# Substitutions in an 84-residue minibinder against a DUF6894 domain-containing protein

Target sequence, from an alphaproteobacterial DUF6894 domain-containing protein: MPRFFIDSDDGNLHVHDDEGQDFPDAESARRLATAMLPDMAREKVASGDPSTFLVQVRDEAGVTLYQGTLSFVGAWRDPAASA

Starting binder sequence: SKTAEVKAGGKTYENYMKLNLKTPASPEELLQLAKDFKDSLLDIADDIEDPEIREAFVLIVEEEFKPLIKELEKEVAKKEAAQN

In silico complex, binder last:
Amino acid sequence: MPRFFIDSDDGNLHVHDDEGQDFPDAESARRLATAMLPDMAREKVASGDPSTFLVQVRDEAGVTLYQGTLSFVGAWRDPAASA
Amino acid sequence: SKTAEVKAGGKTYENYMKLNLKTPASPEELLQLAKDFKDSLLDIADDIEDPEIREAFVLIVEEEFKPLIKELEKEVAKKEAAQN
């Protein structure tokens, strides 16, 4: 099985994958990396803080085969701040 | 880039989501990846405790993925027609 390396960045911590994981193909690695984006966003979505999340998949030669970026900005406009 | 506005409980939630995917893949693979991504985002909606924020999140996910999936479906259909 080919080996792929999945890097991630949640805006605070960048994780470089030096170990890698074995997958049947690149599509399988891309699917796993895709699932990481919402997981990284979970804790920040409710707070409304602007965040940019990045994942990428590299092969054994160091070539990036997939890069996913999710940017989310949310804020409540609260007209009743005196509550 | 898209902006969505959700009104709930007398408050207005304004949000923006931008998704960018770069991969050398076939239109069929890209379509499936986009669908899987959308499903993964909707799955985390169930973990959002505030129902107003949860609804806003679901709406923006649907609006961001609608044009992407429509375009990829057109690319898949075009490739299938070319295989005659």

The site comprised a target strand, Leu65 to Arg77, and a neighbouring helical surface, Glu27 to Val45. The starting binder paired its second strand with the target strand through backbone hydrogen bonds and laid its first helix against the helical surface.

All structures and outcomes here were computed by prediction rather than measured, and real binding may differ. Each mutant was made from and compared with the reference, the best design up to that point. Residues belong to the binder unless identified as the target's.

## 1. Phe37Leu and Glu52Asp

Phe37Leu with Glu52Asp was predicted to be a large improvement and became the reference. Leu37 kept the phenylalanine's contacts with target Thr34 and Leu37 and added target Pro38, while the shorter Asp52 let go of target Trp76. Leu41 also reached target Leu70, and Ile60 met target Phe72. Less bulk at position 37 may have let the helices settle together, although neither substitution was tested alone.

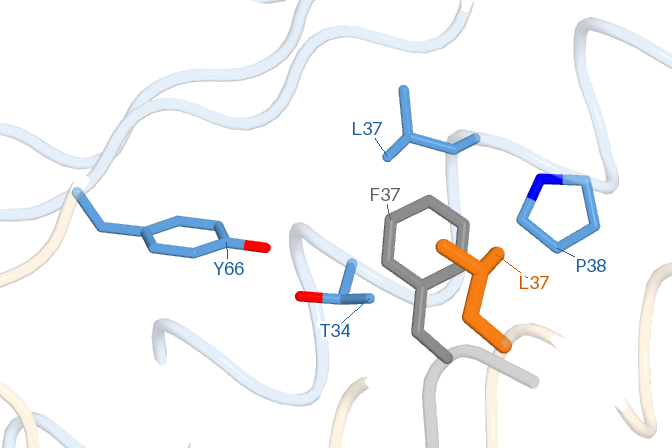
Phe37Leu (old side chain gray, new orange) with target Thr34, Leu37, Pro38 and Tyr66 (blue). Only one of the repeated predictions is pictured each time, with dashes for its possible hydrogen bonds; the text follows the consensus of the predictions, so the two can differ.

## 2. Leu19Gln and Ser40Val

In the predictions, Leu19Gln with Ser40Val appeared to compromise binding severely, leaving no reliable complex. Leu19 had only grazed target Thr69 and Leu70, and Ser40 had rested against target Pro38. Glutamine may have disturbed the binder's own packing, or branched valine may have suited the helix poorly.

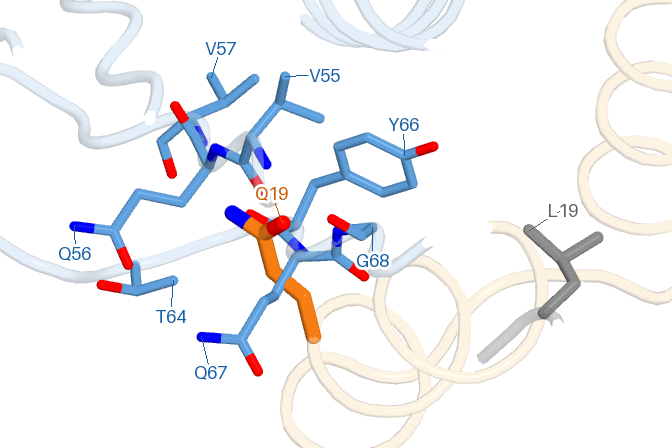
Leu19Gln overlaid on the reference pose, with target Tyr66, Gln67 and Gly68.

## 3. Glu29Leu and Leu33Ser

After Glu29Leu and Leu33Ser, the binder showed a large loss in predicted affinity, and its placement became uncertain. Glu29 had formed a salt bridge with target Arg30, and Leu33 had lain against target Arg31 and Thr34. Losing either the charge or the nonpolar surface could have been responsible.

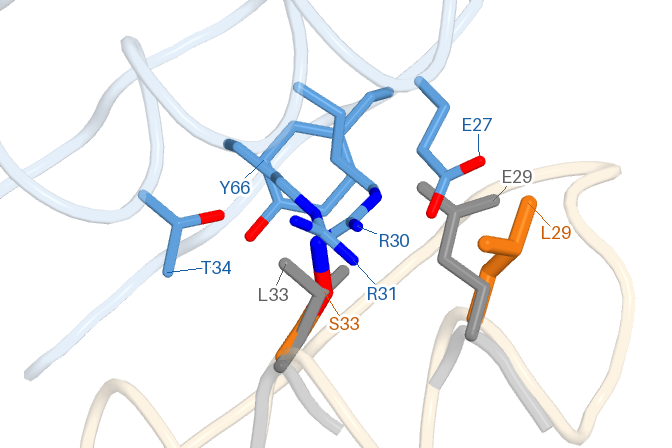
Leu33Ser and Glu29Leu with target Glu27, Arg30, Arg31 and Thr34.

## 4. Lys18Gly

According to the model, Lys18Gly likely diminished binding. The backbone hydrogen bond to target Ser71 survived, though Ile60 lost contact with target Phe72. Glycine is flexible and forms strands poorly, so it may have loosened the pairing strand.

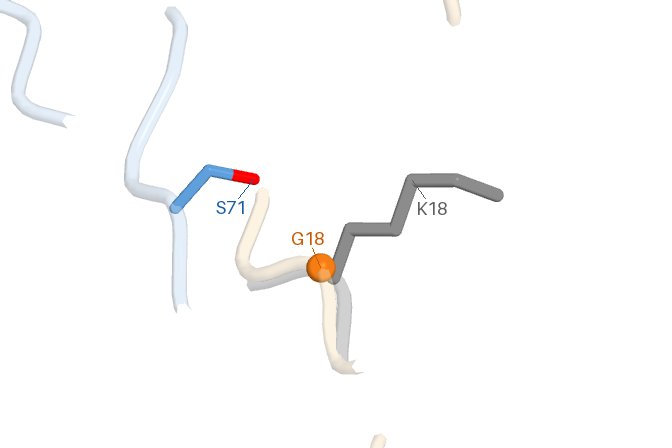
Lys18Gly with target Ser71.

## 5. Asn15Phe and Glu29Gln

Predicted binding after Asn15Phe and Glu29Gln was about the same, and the reference was kept. Position 15 moved from target Gly74, Ala75 and Trp76 to target Val45, Phe72 and Val73, while Met17, Phe57 and Ile60 all lost target Phe72. Gln29 replaced the salt bridge to target Arg30 with a hydrogen bond. Gains and losses may have cancelled.

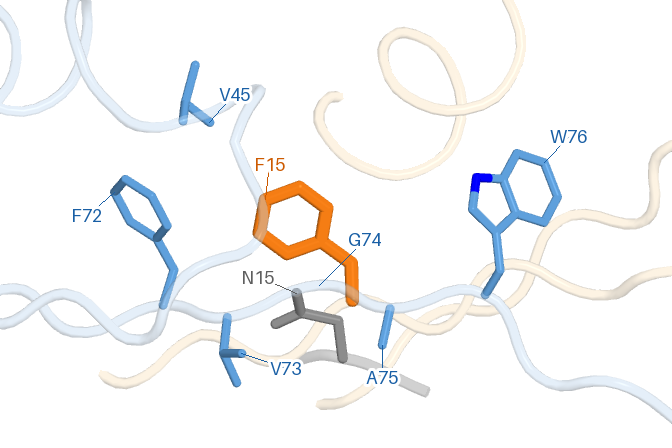
Asn15Phe with target Val45 and Phe72 through Trp76.

## 6. Asn20Leu

Against the reference, Asn20Leu was computed to be far worse, with no dependable binding mode. Asn20 had bonded to target Thr69 through its backbone, which leucine could also do, so the contacts did not explain the result.

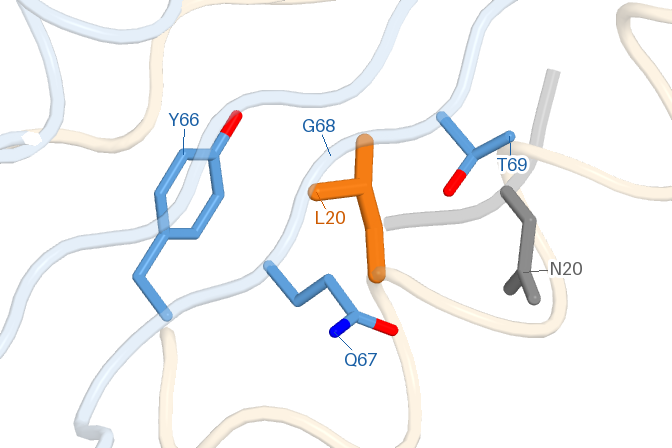
Asn20Leu overlaid on the reference pose, with target Tyr66 through Thr69.

## 7. Leu41Tyr

Leu41Tyr was predicted to be a major setback, and the binder could not be placed with confidence. Leu41 had fitted against target Pro38 and Leu70, between helix and strand. This nonpolar space probably could not accept a larger ring bearing a hydroxyl.

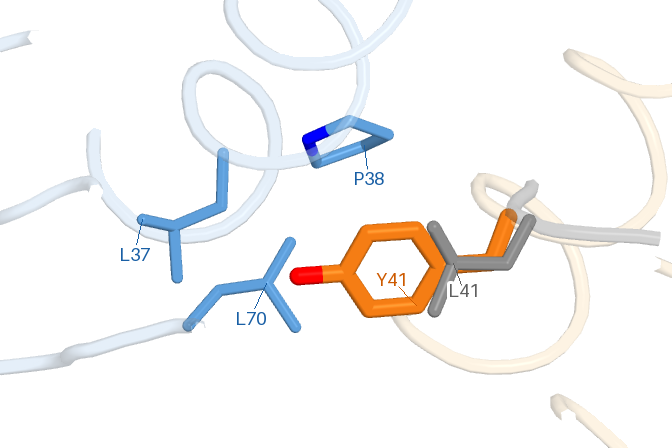
Leu41Tyr with target Leu37, Pro38 and Leu70.

## 8. Glu29Trp and Ile60Glu

As modelled, Glu29Trp with Ile60Glu appeared to weaken binding greatly. Trp29 lay against target Glu27 and Arg30 without the former salt bridge. Glu60 gave up the isoleucine's contacts with target Phe72 and Trp76, and Ile48 lost target Val45. Both the missing ion pair and a new charge near an aromatic patch were plausible causes.

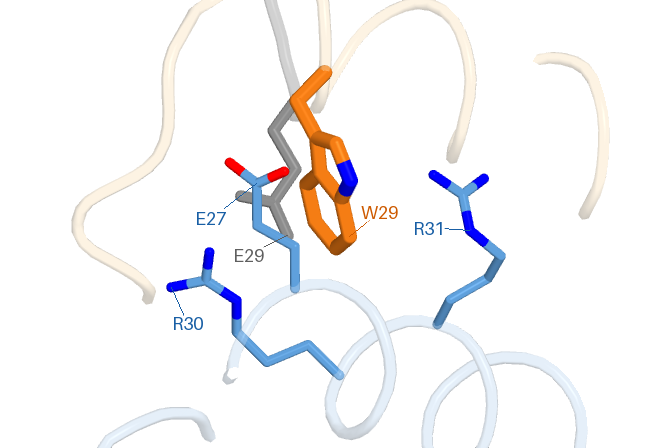
Glu29Trp with target Glu27, Arg30 and Arg31.

## 9. Ser40Val and Asp47Trp

After Ser40Val and Asp47Trp, expected affinity fell sharply, and no convincing complex emerged. Tryptophan could not reproduce the salt bridge from Asp47 to target Arg42, and valine added bulk where serine had met target Pro38. Their effects could not be separated.

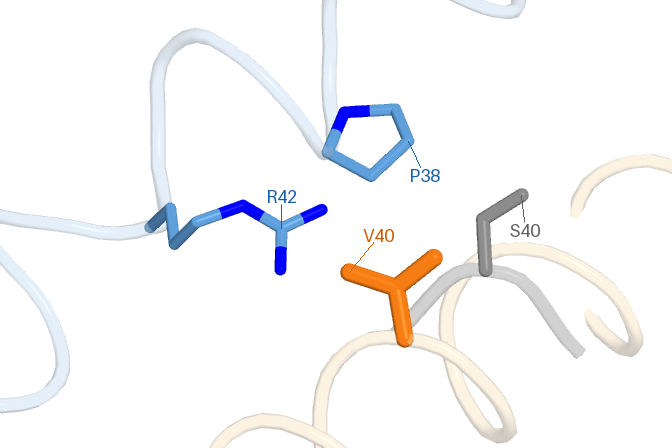
Ser40Val with target Pro38 and Arg42.

## 10. Met17Lys and Asp47Trp

The model indicated that Met17Lys with Asp47Trp likely diminished binding by a wide margin, leaving the pose unresolved. Lysine brought a charge where methionine had covered hydrophobic target Leu70 and Phe72, and the acidic partner of target Arg42 was again removed. Either might have sufficed.

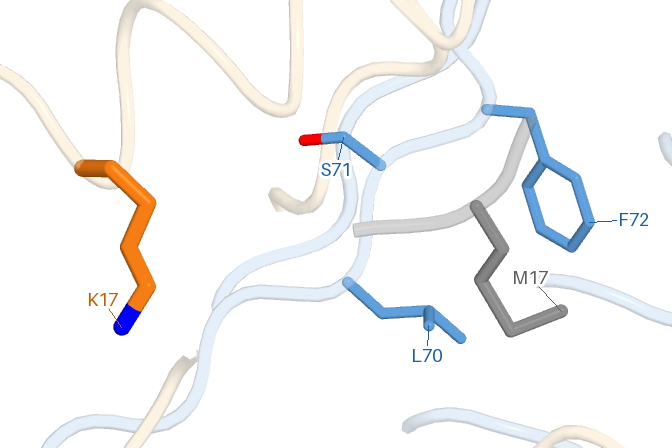
Met17Lys overlaid on the reference pose, with target Leu70, Ser71 and Phe72.

## 11. Glu14Lys and Asn20Glu

Computed binding after Glu14Lys and Asn20Glu was weaker. Position 14 lost its salt bridge to target Arg77 and its backbone hydrogen bond to target Ala75, whereas Glu20 stayed paired with target Thr69. Repulsion between lysine and arginine was a reasonable explanation, though Glu20 may have contributed.

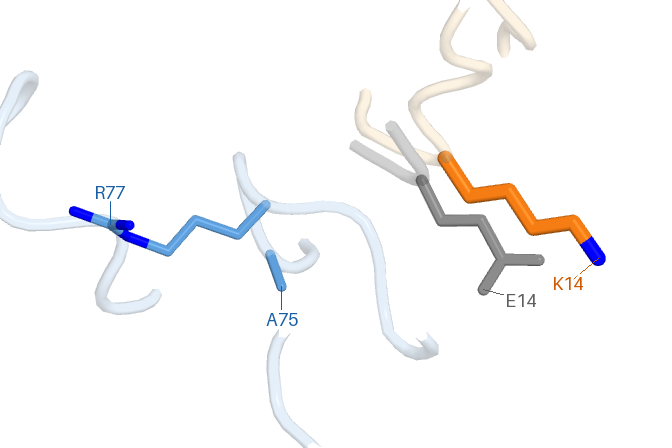
Glu14Lys with target Ala75 and Arg77.

## 12. Leu21Asp and Ile48Trp

Relative to the reference, Leu21Asp with Ile48Trp was predicted to be much worse and gave no trustworthy pose. Leu21 had contacted target Tyr66, and Ile48 target Val45. A charge at the first nonpolar contact or excess bulk at the second could have disrupted the fit.

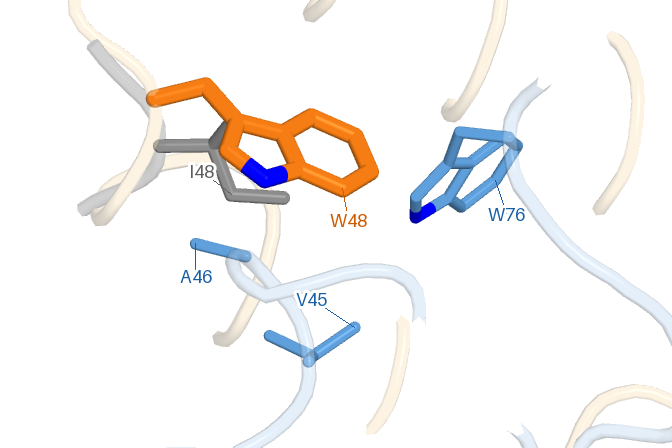
Ile48Trp overlaid on the reference pose, with target Val45, Ala46 and Trp76.

## 13. Leu37Tyr

Leu37Tyr was a large predicted setback, with no well-defined complex. Leucine had nestled against target Thr34, Leu37 and Pro38. Together with the first mutant, this suggested that the site accommodated an aliphatic side chain better than an aromatic ring.

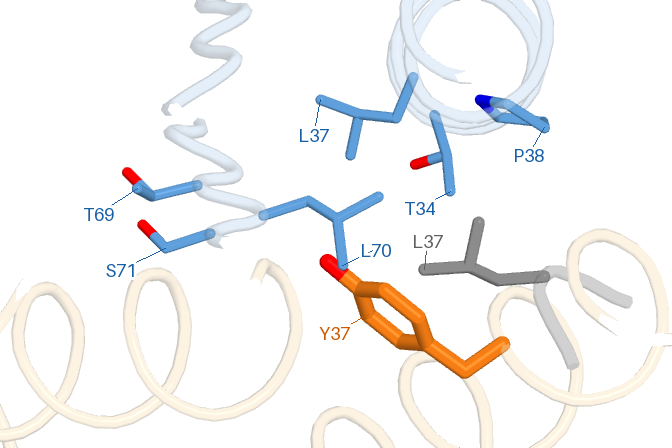
Leu37Tyr overlaid on the reference pose, with target Thr34, Leu37, Pro38 and Leu70.

## 14. Asn15Leu

In the predictions, Asn15Leu appeared to boost binding, and it was carried forward. Asparagine had contacted target Gly74, Ala75 and Trp76, whereas leucine only brushed the target strand. Nearby, Ala8 gained target Trp76 and Tyr13 gained target Gly74 and Ala75, although Leu33, Ile53 and Ile60 lost some packing. The benefit may have been indirect, through better seating of neighbouring residues.

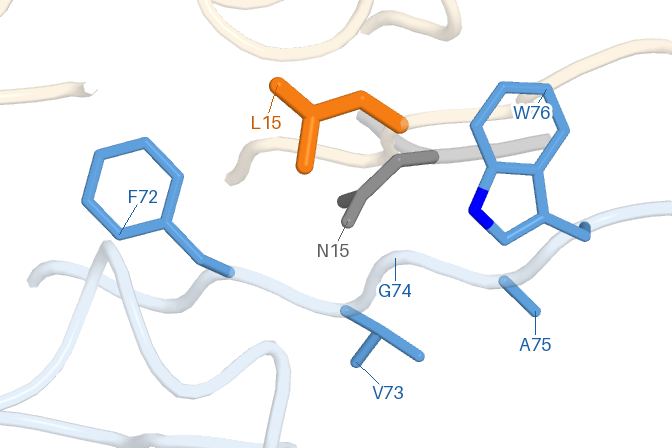
Asn15Leu with target Phe72 through Trp76.

## 15. Leu37Gln and Asp52Tyr

After Leu37Gln and Asp52Tyr, the binder showed a steep loss in modelled affinity. Gln37 hydrogen-bonded to target Tyr66 and the backbone of target Thr34 but no longer touched target Leu37 or Pro38, and Leu41 lost target Leu70. Tyr52 contacted target Trp76, as Asp52 did in this reference. The polar bonds probably did not repay the lost packing, though Tyr52 could not be excluded as a cause.

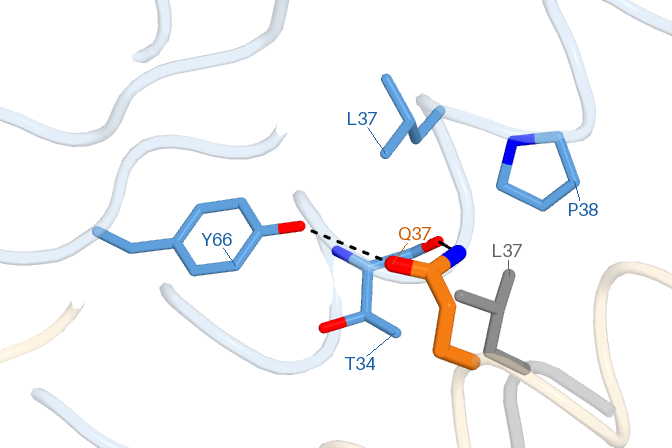
Leu37Gln with target Thr34, Leu37, Pro38 and Tyr66.

## 16. Glu14Gln and Ser40Gly

According to the model, Glu14Gln with Ser40Gly likely enhanced binding, and this mutant became the reference. Gln14 stayed paired with target Ala75 and exchanged the salt bridge to target Arg77 for a hydrogen bond. Gly40 made less contact with target Pro38 than serine had, while Gln32 reached target Arg31, Asp36 formed a salt bridge with it, and Leu33 met target Arg30. Glycine may have let the helix shift, but neither substitution could be credited alone.

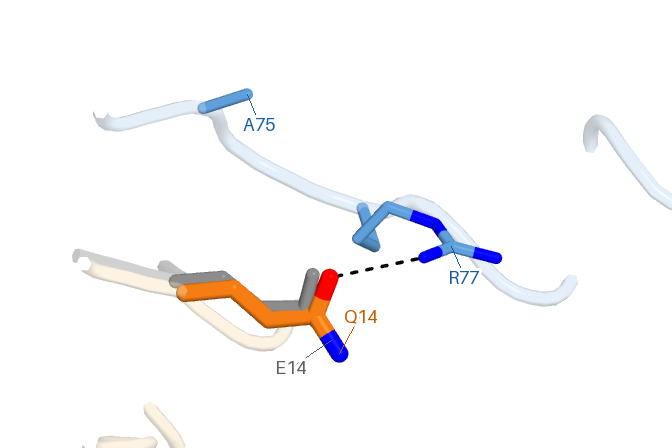
Glu14Gln with target Ala75 and Arg77.

## 17. Leu21Arg

Predicted binding after Leu21Arg was much weaker. Arginine merely skimmed target Tyr66, which leucine had packed against, and the distant backbone bond from Thr12 to target Arg77 disappeared. Consistent with the Leu21Asp mutant, this end of the strand seemed to need a nonpolar anchor.

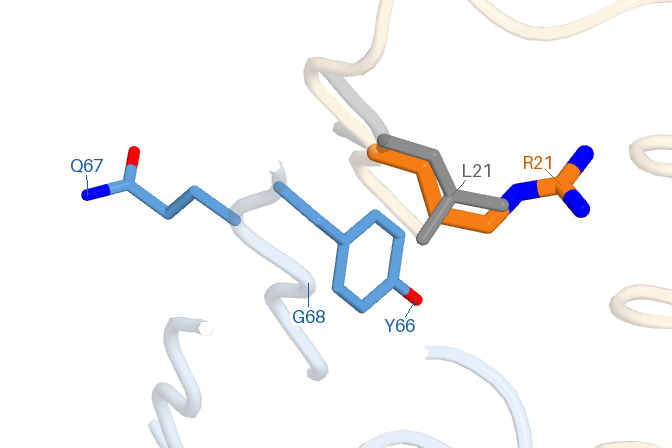
Leu21Arg with target Tyr66, Gln67 and Gly68.

## 18. Lys11Val and Glu29Tyr

Compared with the reference, Lys11Val with Glu29Tyr was computed to be far worse. Val11 preserved contacts with target Trp76 and Asp78. Tyr29 hydrogen-bonded to the backbone of target Glu27 and Arg31 but forfeited the salt bridge to target Arg30, and Gln32 and Leu33 lost their recently gained contacts. These changes pointed to position 29 without isolating it.

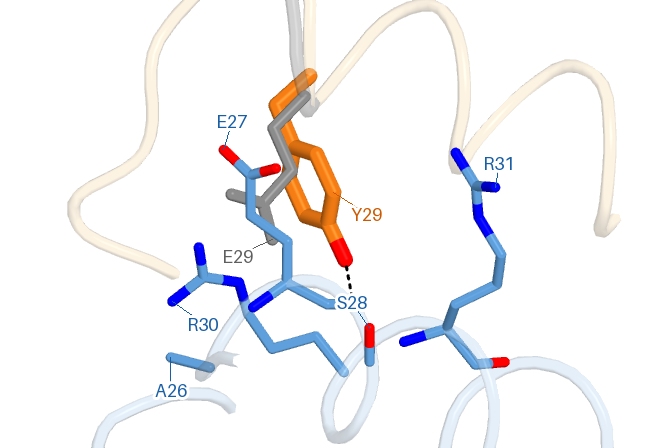
Glu29Tyr with target Glu27, Arg30 and Arg31.

## 19. Leu15Asn

Leu15Asn, a return to the starting residue, was predicted to be a setback. Asparagine engaged target Gly74 and Trp76 more closely than leucine had. Helix 2 also gained contact with target Trp76, but Ala8 and Lys11 lost it, and Thr12 lost its backbone bond to target Arg77. Position 15 again seemed to act through its neighbours.

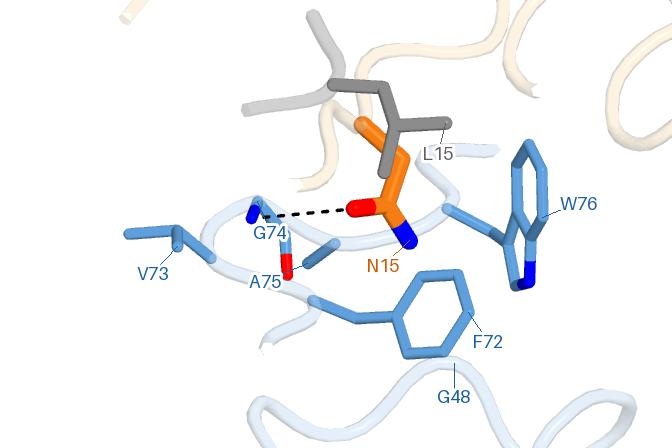
Leu15Asn with target Phe72 through Trp76.

## Final design and target preferences

The best design was mutant 16, which carried Glu14Gln, Asn15Leu, Phe37Leu, Ser40Gly and Glu52Asp. It was predicted to be far better than the start, with a confidently modelled interface.

Final binder sequence: SKTAEVKAGGKTYQLYMKLNLKTPASPEELLQLAKDLKDGLLDIADDIEDPDIREAFVLIVEEEFKPLIKELEKEVAKKEAAQN

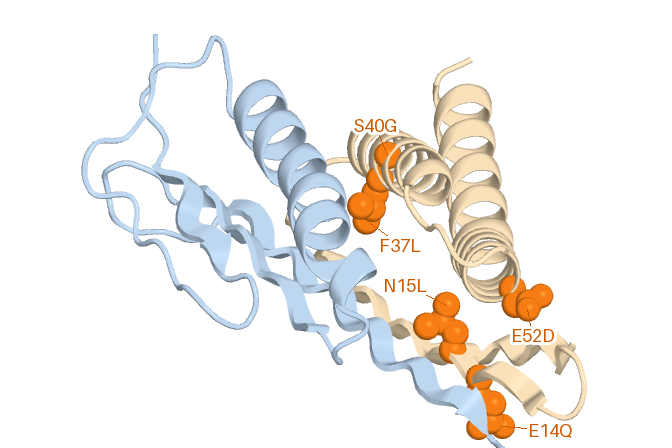
The final complex, with the target pale blue, the binder pale orange and side chains that differ from the start as orange spheres.

The predictions favored an extended strand pairing, from binder Thr12 to Lys22 along target Arg77 to Gln67. Along it, they preferred nonpolar Leu21 against target Tyr66 and leucine over asparagine at position 15. On the first helix, they favored leucines at positions 37 and 41, around target Pro38.

Less certain preferences, drawn from paired substitutions, were hydrophobic Met17 over target Leu70 and Phe72, Ile48 against target Val45, a very small residue at position 40, and a hydrogen-bonding partner for target Arg77 at position 14. The best design also kept acidic Glu29, Asp36 and Asp47 opposite target Arg30, Arg31 and Arg42.

The predictions disfavored tyrosine at positions 37 and 41, charge at 21, glycine at 18 and leucine at 20. More tentatively, they argued against glutamine at 37, lysine at 14 or 17, and large aromatic residues at 29, 47 or 48.